Swaps in an antibody Fv against a response regulator receiver protein

A lone tryptophan was the only aromatic residue in the site examined on the response regulator receiver protein of Arcanobacterium haemolyticum. The rest of this mostly helical surface was made up largely of aliphatic and charged residues. All structures and binding effects described here were computed, and confirming them would take experiments.

Target sequence: MDTTKKILVYSDNSDVRESVKRAVGRKVGHTSTPIEWVEGATPDGTILKIREAEEACEPFDLLILDAETPKLGGIGLGKMVRDEINEEIPYIVLIARPQDEWLARVARPEAILNYPTDLPQLTTSVESLIG

Starting Fv sequence: VH: QVQLQQSGADLVRPGASVKLSCTASGFKIIFYKIHWVKQRPEQGLEWIGRIFLKRGDIKYAPKFQDKATLTADTSSNTAYLQLSSLTSEDTAVYYCGRIRYDDSWGQGTTLTVSS VL: DIVMTQSQKLMSTSVGDRVSITCKASQIVIFFVAWYQQKPGQSPKPLIYLDYNRYTGVPDRFTGSGSGTDFTLTINNVQSDDLADYFCLQEAQLPETFGAGTKLELK

A model of the two together, with the target as the first chain:
Amino acid sequence: MDTTKKILVYSDNSDVRESVKRAVGRKVGHTSTPIEWVEGATPDGTILKIREAEEACEPFDLLILDAETPKLGGIGLGKMVRDEINEEIPYIVLIARPQDEWLARVARPEAILNYPTDLPQLTTSVESLIG
Amino acid sequence: QVQLQQSGADLVRPGASVKLSCTASGFKIIFYKIHWVKQRPEQGLEWIGRIFLKRGDIKYAPKFQDKATLTADTSSNTAYLQLSSLTSEDTAVYYCGRIRYDDSWGQGTTLTVSS
Amino acid sequence: DIVMTQSQKLMSTSVGDRVSITCKASQIVIFFVAWYQQKPGQSPKPLIYLDYNRYTGVPDRFTGSGSGTDFTLTINNVQSDDLADYFCLQEAQLPETFGAGTKLELK
């Protein structure tokens, strides 16, 4: 049975969400495993989607979180999800400035990538984490 | 609407035990960490511990390790704080709550331990 | 245990003023500090989480800031409704610990 992987991309900026989806595509790296993309644009809406997935016993396989999202950036969202919802969901944090890497490390994401500079490496990170 | 309804005020004698309740509506407690906090007028707020039923995960602050027992019942959607060997130091208001982003607190239960 | 120190127990202010309430942690807790407001006879109400994020419904005049071990809750344009006790909380490590509180009152 084909096991679809569910990935949430979190950013208020639709260009960021589209660029991430385009960079990763519809399959996990070089595998035949399909990806179901879910978009989160706001903190409240994104948290609700993650909680609903937990209650349905179908958690997300990966979160890709934009640190530059207003009100609650991807670093804070990742920390909140790990602490209060599900400590097992891996996540990638996208940072705009290299100097923010140390702040992102506090949340202990599985990967920290510079946006847009490291977009070409995003597929490799996704395959490594859920492939 | 998310609510946490706590049991009413209680007056108990030293040496007894008491079990305080916290009933949730608007969410299922099995999916959330439920925290307990003690407040005395001159001592401020003290974190007692929290229970996370989905993972079977219960944590206590060290000073409450031998005083408090956290349990919960999914069928009644109710969390419990049991306090044993009561002394005057246990006289306080006790809050249950979800903390952090999903923050919601019960109204508090006043416990009075008096000889 | 991480000690959260609110050095001022009582602050006097006037409506319209800007007030800064401070909290100092005994070790680094950045990204893990929350602020609460409490009025007599009420449960604590959340204001700020993860150092600077306002909860839904909290007015823009409340702002959180800080770095490393030093954290500040700033209230701009104080209103009479803002007169309350204010507590910081660290969530960086267990046990979670609160500051002793700062009472804000009118001059």
């Amino acid at each position: 049975m084909d096991t679809t992987k569910k990935i949430l991309v979190y950013s208020d900026n639709s260009d960021v969400r589209e660029s991430v989806k385009r960079a990763v595509g519809r399959k996990v790296g070089h595998t035949s495993t399909p990806i179901e993309w879910v978009e989160g644009a706001t903190p409240d809406g994104t948290i609700l989607k993650i909680r609903e997935a937990e209650e349905a016993c179908e958690p997300f396989d990966l979160l890709i979180l934009d640190a530059e999202t207003p009100k609650l950036g991807g670093i804070g969202l990742g920390k909140m999800v790990r602490d209060e919802i599900n400590e097992e969901i891996p996540y990638i944090v996208l940072i705009a400035r290299p100097q923010d890497e140390w702040l992102a490390r506090v949340a202990r994401p599985e990967a920290i990538l510079n946006y847009p500079t490291d977009l070409p490496q995003l597929t490799t990170s996704v395959e490594s984490l859920i492939g | 609407q998310v609510q946490l309804q706590q049991s009413g005020a209680d007056l108990v004698r030293p040496g007894a035990s008491v079990k305080l309740s916290c009933t949730a509506s608007g969410f299922k407690i099995i999916f959330y960490k439920i925290h307990w906090v003690k407040q005395r007028p001159e001592q401020g707020l003290e974190w007692i511990g929290r229970i996370f039923l989905k993972r079977g995960d219960i944590k206590y602050a060290p000073k409450f390790q031998d005083k408090a027992t956290l349990t919960a019942d999914t069928s009644s959607n109710t969390a419990y704080l049991q306090l044993s060997s009561l002394t005057s130091e246990d006289t306080a208001v006790y809050y249950c709550g979800r903390i952090r982003y999903d923050d919601s607190w019960g109204q508090g239960t006043t416990l009075t331990v008096s000889s | 245990d991480i000690v959260m120190t609110q050095s001022q127990k009582l602050m006097s202010t006037s409506v319209g003023d800007r007030v800064s309430i401070t909290c100092k942690a005994s070790q680094i807790v950045i990204f893990f500090v929350a602020w609460y407001q409490q009025k007599p006879g009420q449960s604590p109400k959340p204001l700020i989480y993860l150092d600077y994020n306002r909860y839904t419904g909290v007015p823009d005049r409340f702002t959180g800031s800080g770095s490393g071990t030093d954290f500040t809750l700033t209230i701009n344009n104080v209103q009479s409704d803002d007169l309350a006790d204010y507590f910081c909380l660290q969530e960086a490590q267990l046990p979670e610990t609160f500051g002793a509180g700062t009472k804000l009152e009118l001059k």

Binder residues are marked VH or VL, and unmarked residues belong to the target. Numbering runs sequentially along each chain and follows no antibody scheme. Each mutant was made from and compared with the current lead, initially the starting Fv.

(1) The CDR-L1 swaps VL I30A and VL F31I left predicted affinity about the same. VL Ile30 had grazed Leu103, whereas the alanine rested on Val106. VL Phe31 had lain against Ile75 and Leu103, but the isoleucine only brushed Gly76 and Leu103. The aromatic ring appeared dispensable in this combination, and the starting Fv remained the current lead.

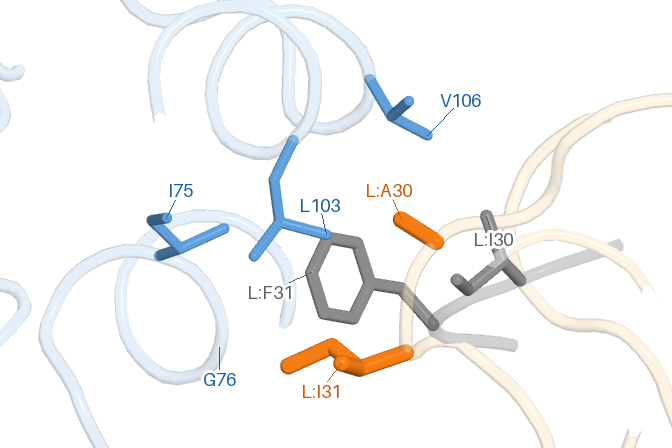
VL F31I and VL I30A are shown with target Ile75, Gly76, Leu103 and Val106, with old side chains gray, new ones orange and target residues blue. The close-ups each come from a single predicted structure, whose polar contacts are dashed; the text follows the consensus of the predictions, so the two can differ.

(2) With VH D102E in CDR-H3, predicted affinity rose. The aspartate had formed a salt bridge with Arg51, which the glutamate kept while also settling against Ile47 and Met80. Its extra methylene probably let it reach this nonpolar surface without giving up the charge pair. Elsewhere, VL Tyr49 gained a hydrogen bond to the Lys71 backbone, and VH Tyr101 lost one to the Asp44 backbone. This mutant became the current lead.

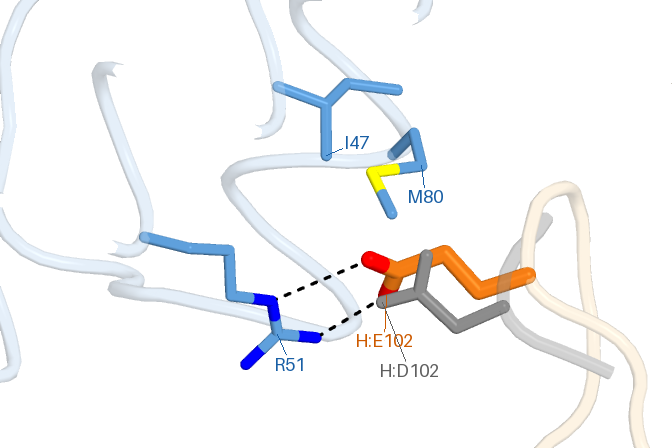
VH D102E is shown with target Ile47, Arg51 and Met80.

(3) The mutant pairing VH F31L in CDR-H1 with VH I99N in CDR-H3 scored far below the current lead. The leucine preserved the backbone hydrogen bond to Arg51 and the contact with Glu55, but not the phenylalanine's contact with Glu54. VH Asn99, like the isoleucine, scarcely reached Glu84. Nearby, VH Arg100 stopped packing against Asp83, and VL Glu91 came close to the similarly charged Glu84. A disturbed fit around these acids may have contributed, though the effects of the swaps could not be separated. Both were dropped.

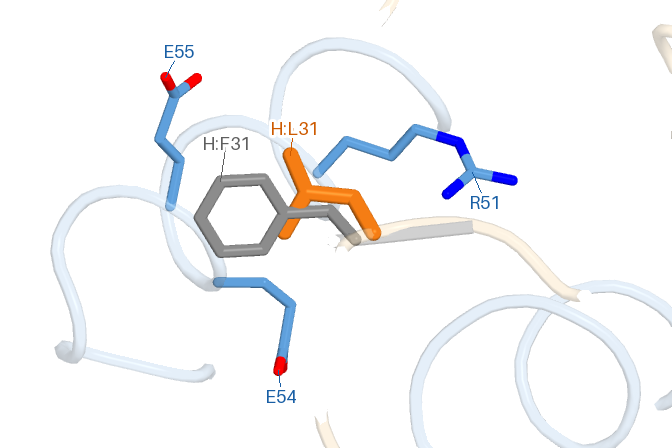
VH F31L is shown with target Arg51, Glu54 and Glu55.

(4) VH K54L, in CDR-H2, scored level with the current lead and was not kept. The lysine had made a salt bridge with Glu54 and a hydrogen bond to its backbone, while the leucine found no lasting contact. The salt bridge from VH Arg55 to Glu88 also disappeared. These charge pairs seemed to add little, perhaps because water competed for them.

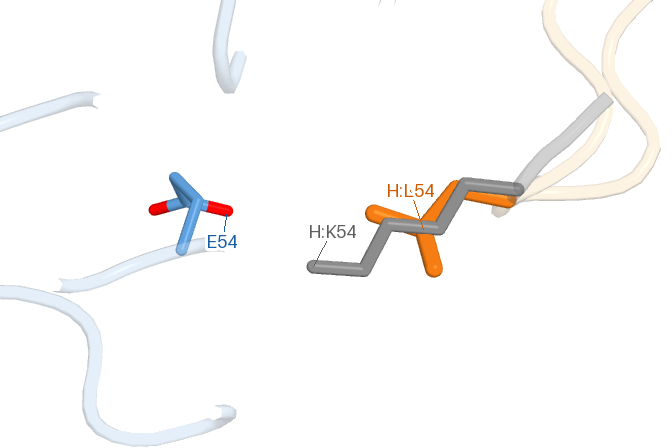
VH K54L is shown beside target Glu54.

(5) Swapping in tyrosine with VL F31Y made no appreciable difference in silico. In the current lead, the CDR-L1 phenylalanine leaned on Leu103, and the tyrosine touched Ile75 as well. The added hydroxyl made no hydrogen bond to the target, consistent with a nonpolar patch that had little use for it. The swap was not adopted.

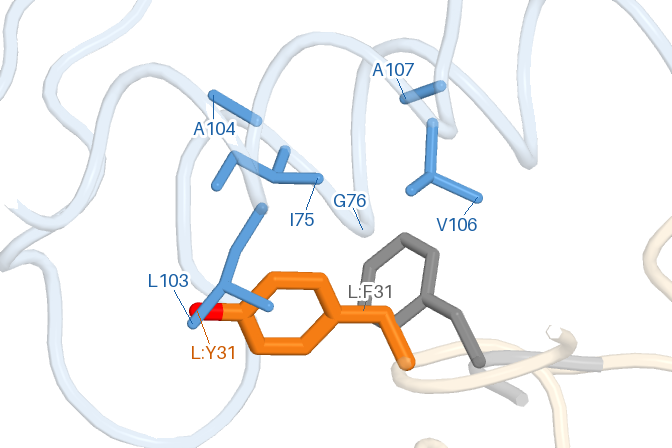
VL F31Y is shown among target Ile75, Gly76, Leu103, Ala104, Val106 and Ala107.

(6) VH E102Q was predicted to weaken binding. Glutamine is close to glutamate in size but uncharged, and it held neither the salt bridge to Arg51 nor the packing against Ile47 and Met80. The hydrogen bond from VL Tyr49 to Lys71 was lost too. Together with mutant 2, this suggested that charge anchored this CDR-H3 side chain, while length let it pack once anchored. VH Glu102 stayed.

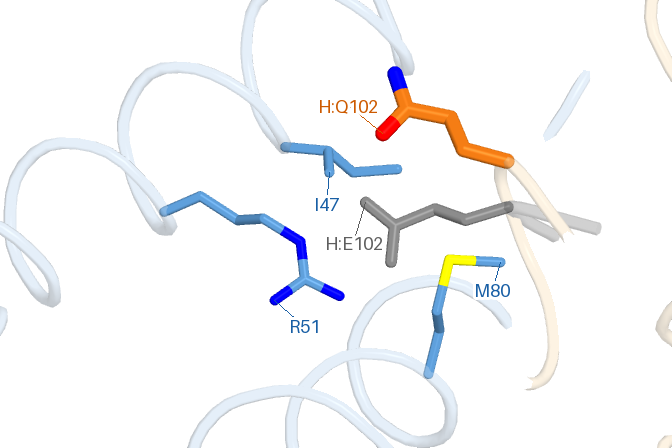
VH E102Q is shown with target Ile47, Arg51 and Met80.

(7) Combining VH K33H in CDR-H1 with VH R100H in CDR-H3 lowered predicted affinity. VH His33 retained the lysine's hydrogen bond to the Asp83 backbone and its contact with Glu84, but no longer packed against Asp83. VH Arg100 had formed salt bridges with both acids, whereas VH His100 only packed against and hydrogen-bonded to Glu84. Shorter and mostly neutral, histidine was probably a poor partner for this acidic pair. Neither swap was tested alone, and neither was retained.

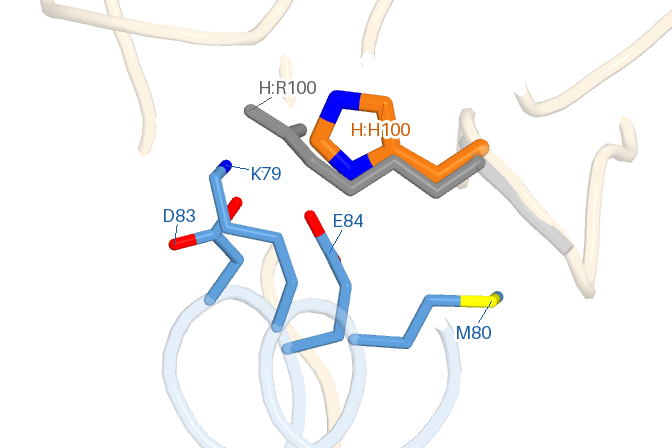
VH R100H is shown with target Lys79, Met80, Asp83 and Glu84.

(8) The CDR-L3 mutant VL A92L outperformed the current lead in silico. The alanine had made no persistent contact with the target. The leucine reached Val106, and its backbone formed a hydrogen bond with Lys79. The larger aliphatic side chain plausibly covered more hydrophobic surface and helped seat the loop, outweighing a lost contact between VL Tyr49 and Leu72. The swap joined VH D102E in the current lead.

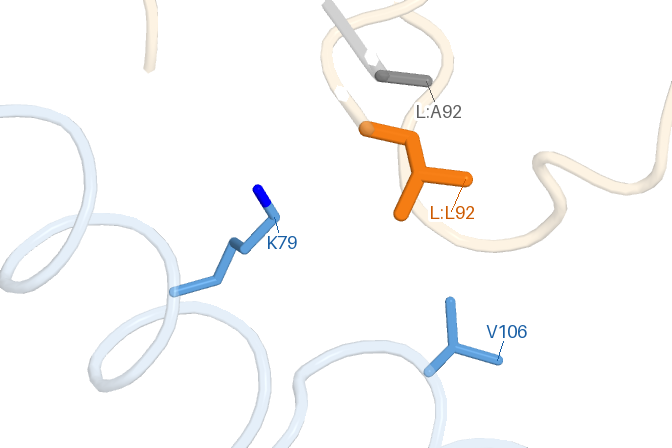
VL A92L is shown with target Lys79 and Val106.

(9) After VH F31N and VL F32Q, in the first CDR of each chain, predicted affinity fell. VH Asn31 kept the backbone hydrogen bond to Arg51 but gave up the packing against Glu55. VL Gln32 still met Lys79 but lost the ring's contacts with Val106 and Ala107. Smaller polar amides apparently could not replace the broad faces of the phenylalanines, although the share of each swap was unknown. The pair was discarded.

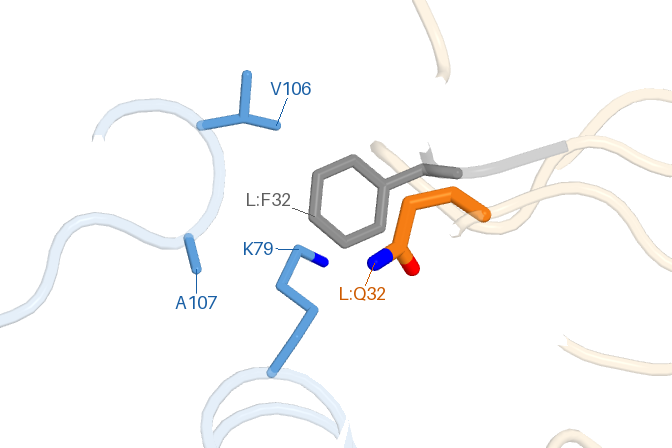
VL F32Q is shown with target Lys79, Val106 and Ala107.

(10) VL F31W in CDR-L1 and VL E91R in CDR-L3 were together predicted to weaken binding greatly. The tryptophan stayed on Ile75 and Leu103, lost Gly76 and added a hydrogen bond to the Leu103 backbone. The VL Glu91 backbone had hydrogen-bonded to Lys79, but the arginine merely skimmed Lys79 and Asp83. VH Tyr101 also slipped off Pro43 and Leu72. A positive charge near Lys79, or the combined bulk, may have unsettled the interface. Neither swap was carried forward.

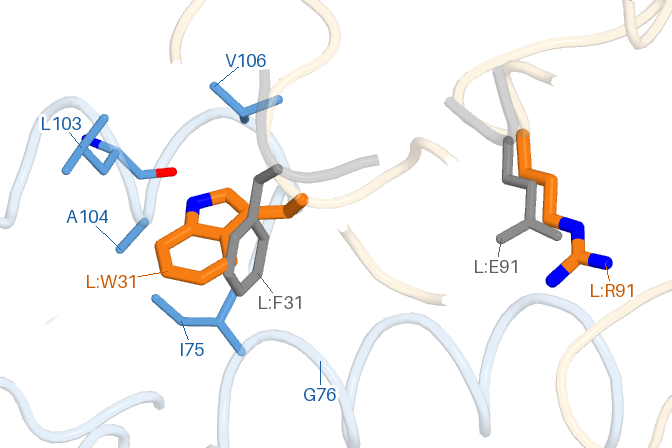
VL F31W and VL E91R are shown with target Ile75, Gly76, Leu103, Ala104 and Val106.

(11) VL F31L, together with the framework swap VL Y49R, performed much like the current lead in silico. The leucine maintained the ring's contacts with Ile75 and Leu103, though not Gly76. The arginine traded the tyrosine's hydrogen bond to the Lys71 backbone for glancing contact with Lys71 and Leu72. The backbone bond from VL Glu91 to Lys79 vanished here too, so its loss alone was unlikely to explain mutant 10. The current lead was unchanged.

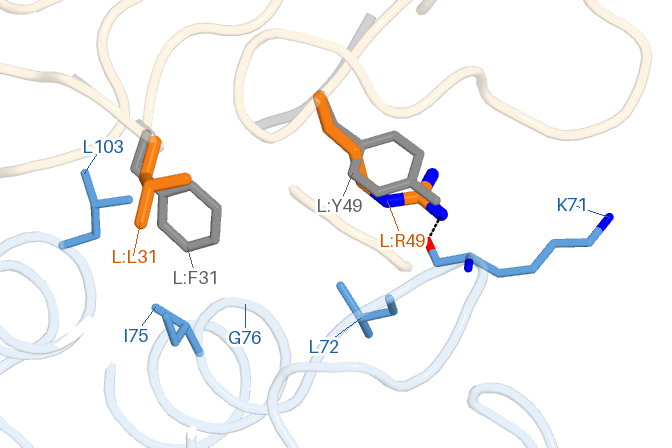
VL F31L and VL Y49R are shown with target Lys71, Leu72, Ile75, Gly76 and Leu103.

(12) On its own, VH F31L underperformed in silico. Like the phenylalanine, the leucine lay against Glu55 and bonded to Arg51 through its backbone. VH Lys28 gained a salt bridge with Glu55, and VH Arg55 lost its bridge with Glu88, a loss that mutant 4 had tolerated. The contacts therefore did not explain the result. The steeper fall in mutant 3 hinted at a separate cost for VH I99N, although that mutant came from an earlier lead. VH Phe31 was retained.

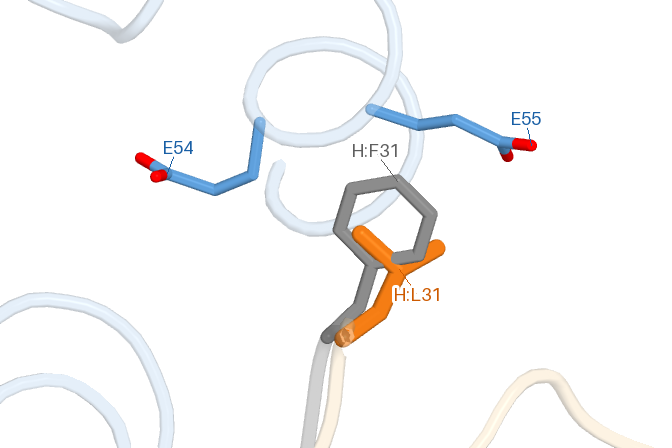
VH F31L is shown with target Glu54 and Glu55.

(13) With VH Y101I in CDR-H3 and VL F32L in CDR-L1, predicted affinity fell sharply. VH Tyr101 had nestled among Pro43, Ile47, Leu72 and Met80 while hydrogen-bonding to Asp44, but the isoleucine reached only Ile47 and Met80. VL Leu32 held Lys79 and, like the earlier glutamine, lost Val106 and Ala107. Hydrophobicity alone thus seemed insufficient at one or both positions, where a ring offered reach and the tyrosine also a polar tip. Both swaps were rejected.

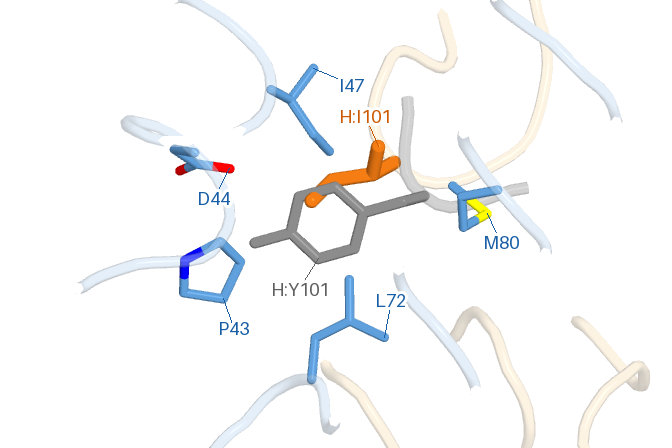
VH Y101I is shown with target Pro43, Asp44, Ile47, Leu72 and Met80.

(14) Predicted affinity held roughly steady with VL F31D. The phenylalanine had covered Ile75, Gly76 and Leu103, whereas the aspartate made only faint contact with Leu103. Neighboring VL Ile30 picked up Leu103 and Val106, which may have compensated. VH Arg100 lost its salt bridge to Glu84, suggesting that this particular pairing was not essential. The swap was set aside.

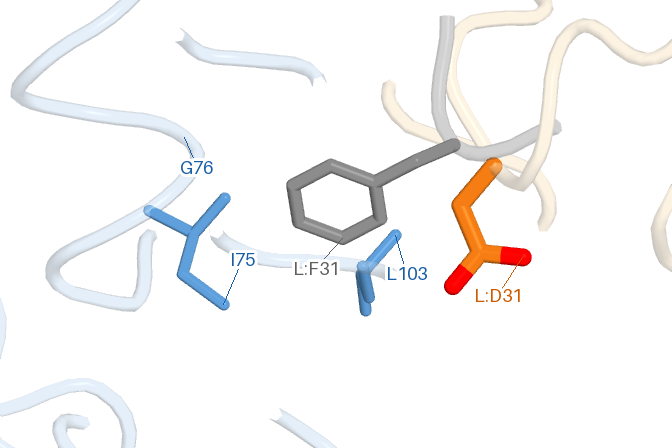
VL F31D is shown with target Ile75, Gly76 and Leu103.

(15) The CDR-L2 swap VL L50A scored about even with the current lead. The leucine had rested against Gly76, and the shorter alanine had no stable partner on the target. The backbone bond from VL Glu91 to Lys79 was again lost. Covering the glycine from this position appeared to matter little, and the current lead stood.

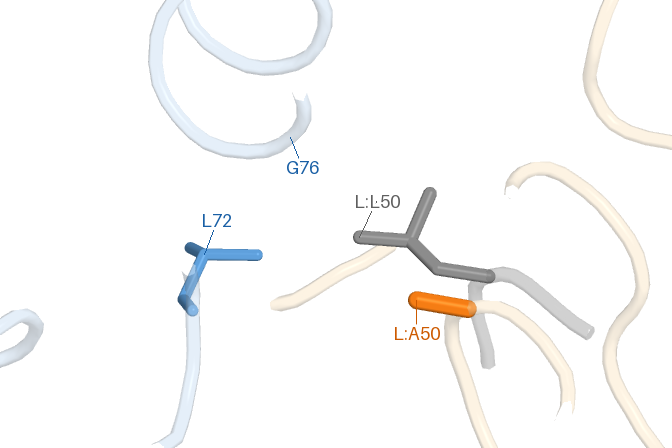
VL L50A is shown with target Leu72 and Gly76.

(16) VH L53A in CDR-H2 and VL F31M in CDR-L1 were jointly predicted to strengthen binding. Neither VH Leu53 nor its replacement engaged the target consistently. The methionine kept the ring's contacts with Ile75 and Leu103 but not Gly76, and VH Lys54 lost its hydrogen bond to the Glu54 backbone. No new contact accounted for the gain. The flexible methionine may have fitted more easily, or the alanine may have relaxed its loop, but neither swap was isolated. Both entered the current lead.

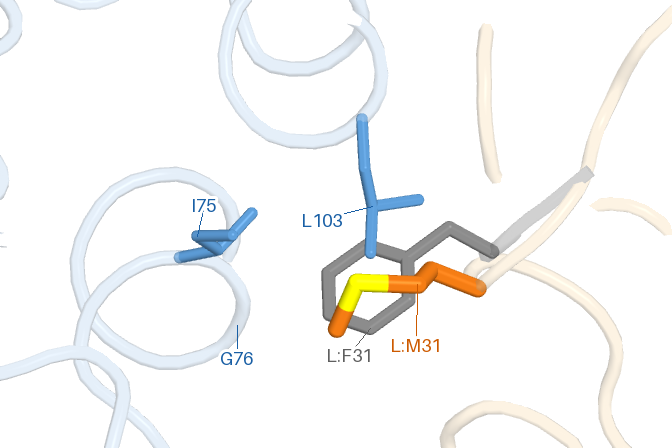
VL F31M is shown with target Ile75, Gly76 and Leu103.

(17) The mutant with VH K33F in CDR-H1 and VH R55Y in CDR-H2 scored far below the current lead. VH Phe33 still lay against Asp83 and Glu84, but lacked the lysine's charge and its hydrogen bond to the Asp83 backbone. VH Arg55 had hydrogen-bonded to Asn86 and paired with Glu88, while the tyrosine only grazed Glu54 and Asn86. VH His35 also lost a hydrogen bond to Glu84, and VH Tyr101 its packing against Pro43 and Asp44. Bulky neutral rings probably suited this acidic stretch poorly, and the pair was dropped.

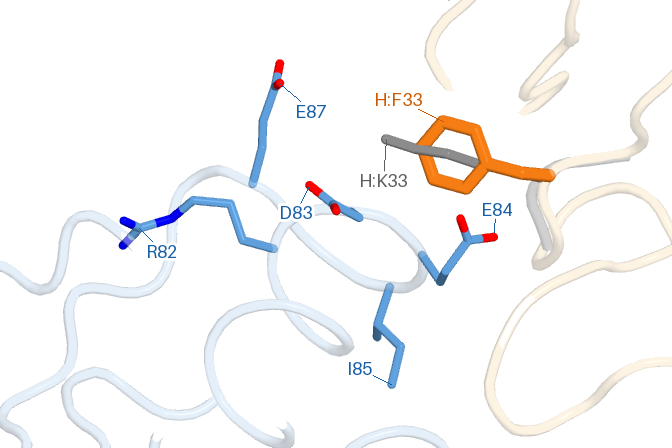
VH K33F is shown with target Arg82, Asp83, Glu84, Ile85 and Glu87.

The best design overall was mutant 16, which carried VH L53A, VH D102E, VL F31M and VL A92L. It scored far above the starting Fv, and its interface was predicted with confidence.

Final Fv sequence: VH: QVQLQQSGADLVRPGASVKLSCTASGFKIIFYKIHWVKQRPEQGLEWIGRIFAKRGDIKYAPKFQDKATLTADTSSNTAYLQLSSLTSEDTAVYYCGRIRYEDSWGQGTTLTVSS VL: DIVMTQSQKLMSTSVGDRVSITCKASQIVIMFVAWYQQKPGQSPKPLIYLDYNRYTGVPDRFTGSGSGTDFTLTINNVQSDDLADYFCLQELQLPETFGAGTKLELK

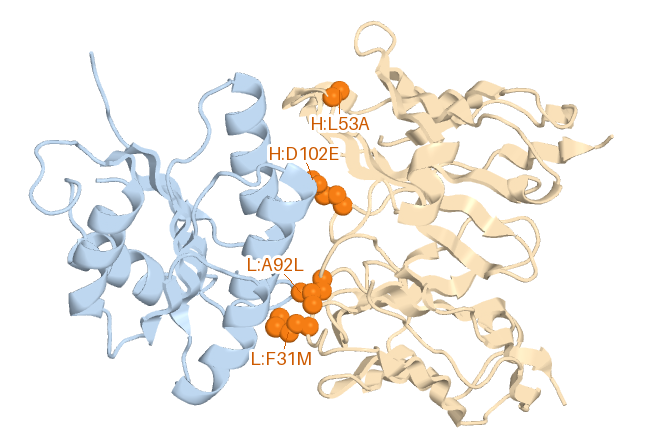
The final complex is shown with the target pale blue, the binder pale orange and the side chains that differ from the start as orange spheres.

The predictions favored a binder that matched the target's charges while covering the nonpolar surface beside them. Single swaps gave the clearest support: glutamate at VH 102 to pair with Arg51 and reach Ile47 and Met80, leucine at VL 92 against Val106, and phenylalanine over leucine at VH 31 beside Glu55. Paired swaps pointed less directly to long basic side chains at VH 33 and VH 100 facing Asp83 and Glu84, tyrosine at VH 101 between Asp44 and Met80, and phenylalanine at VL 32 across Lys79 and Val106.

VL 31 tolerated varied chemistry, with methionine favored in the company of VH Ala53, while VH Lys54 and VL Leu50 could be replaced at little predicted cost. The predictions argued against neutralizing VH 102, giving up the rings at VH 31, VH 101 and VL 32, or removing the positive charges opposite Asp83 and Glu84. Asparagine at VH 99 and arginine at VL 91 also looked best avoided, although each was tested only alongside another swap.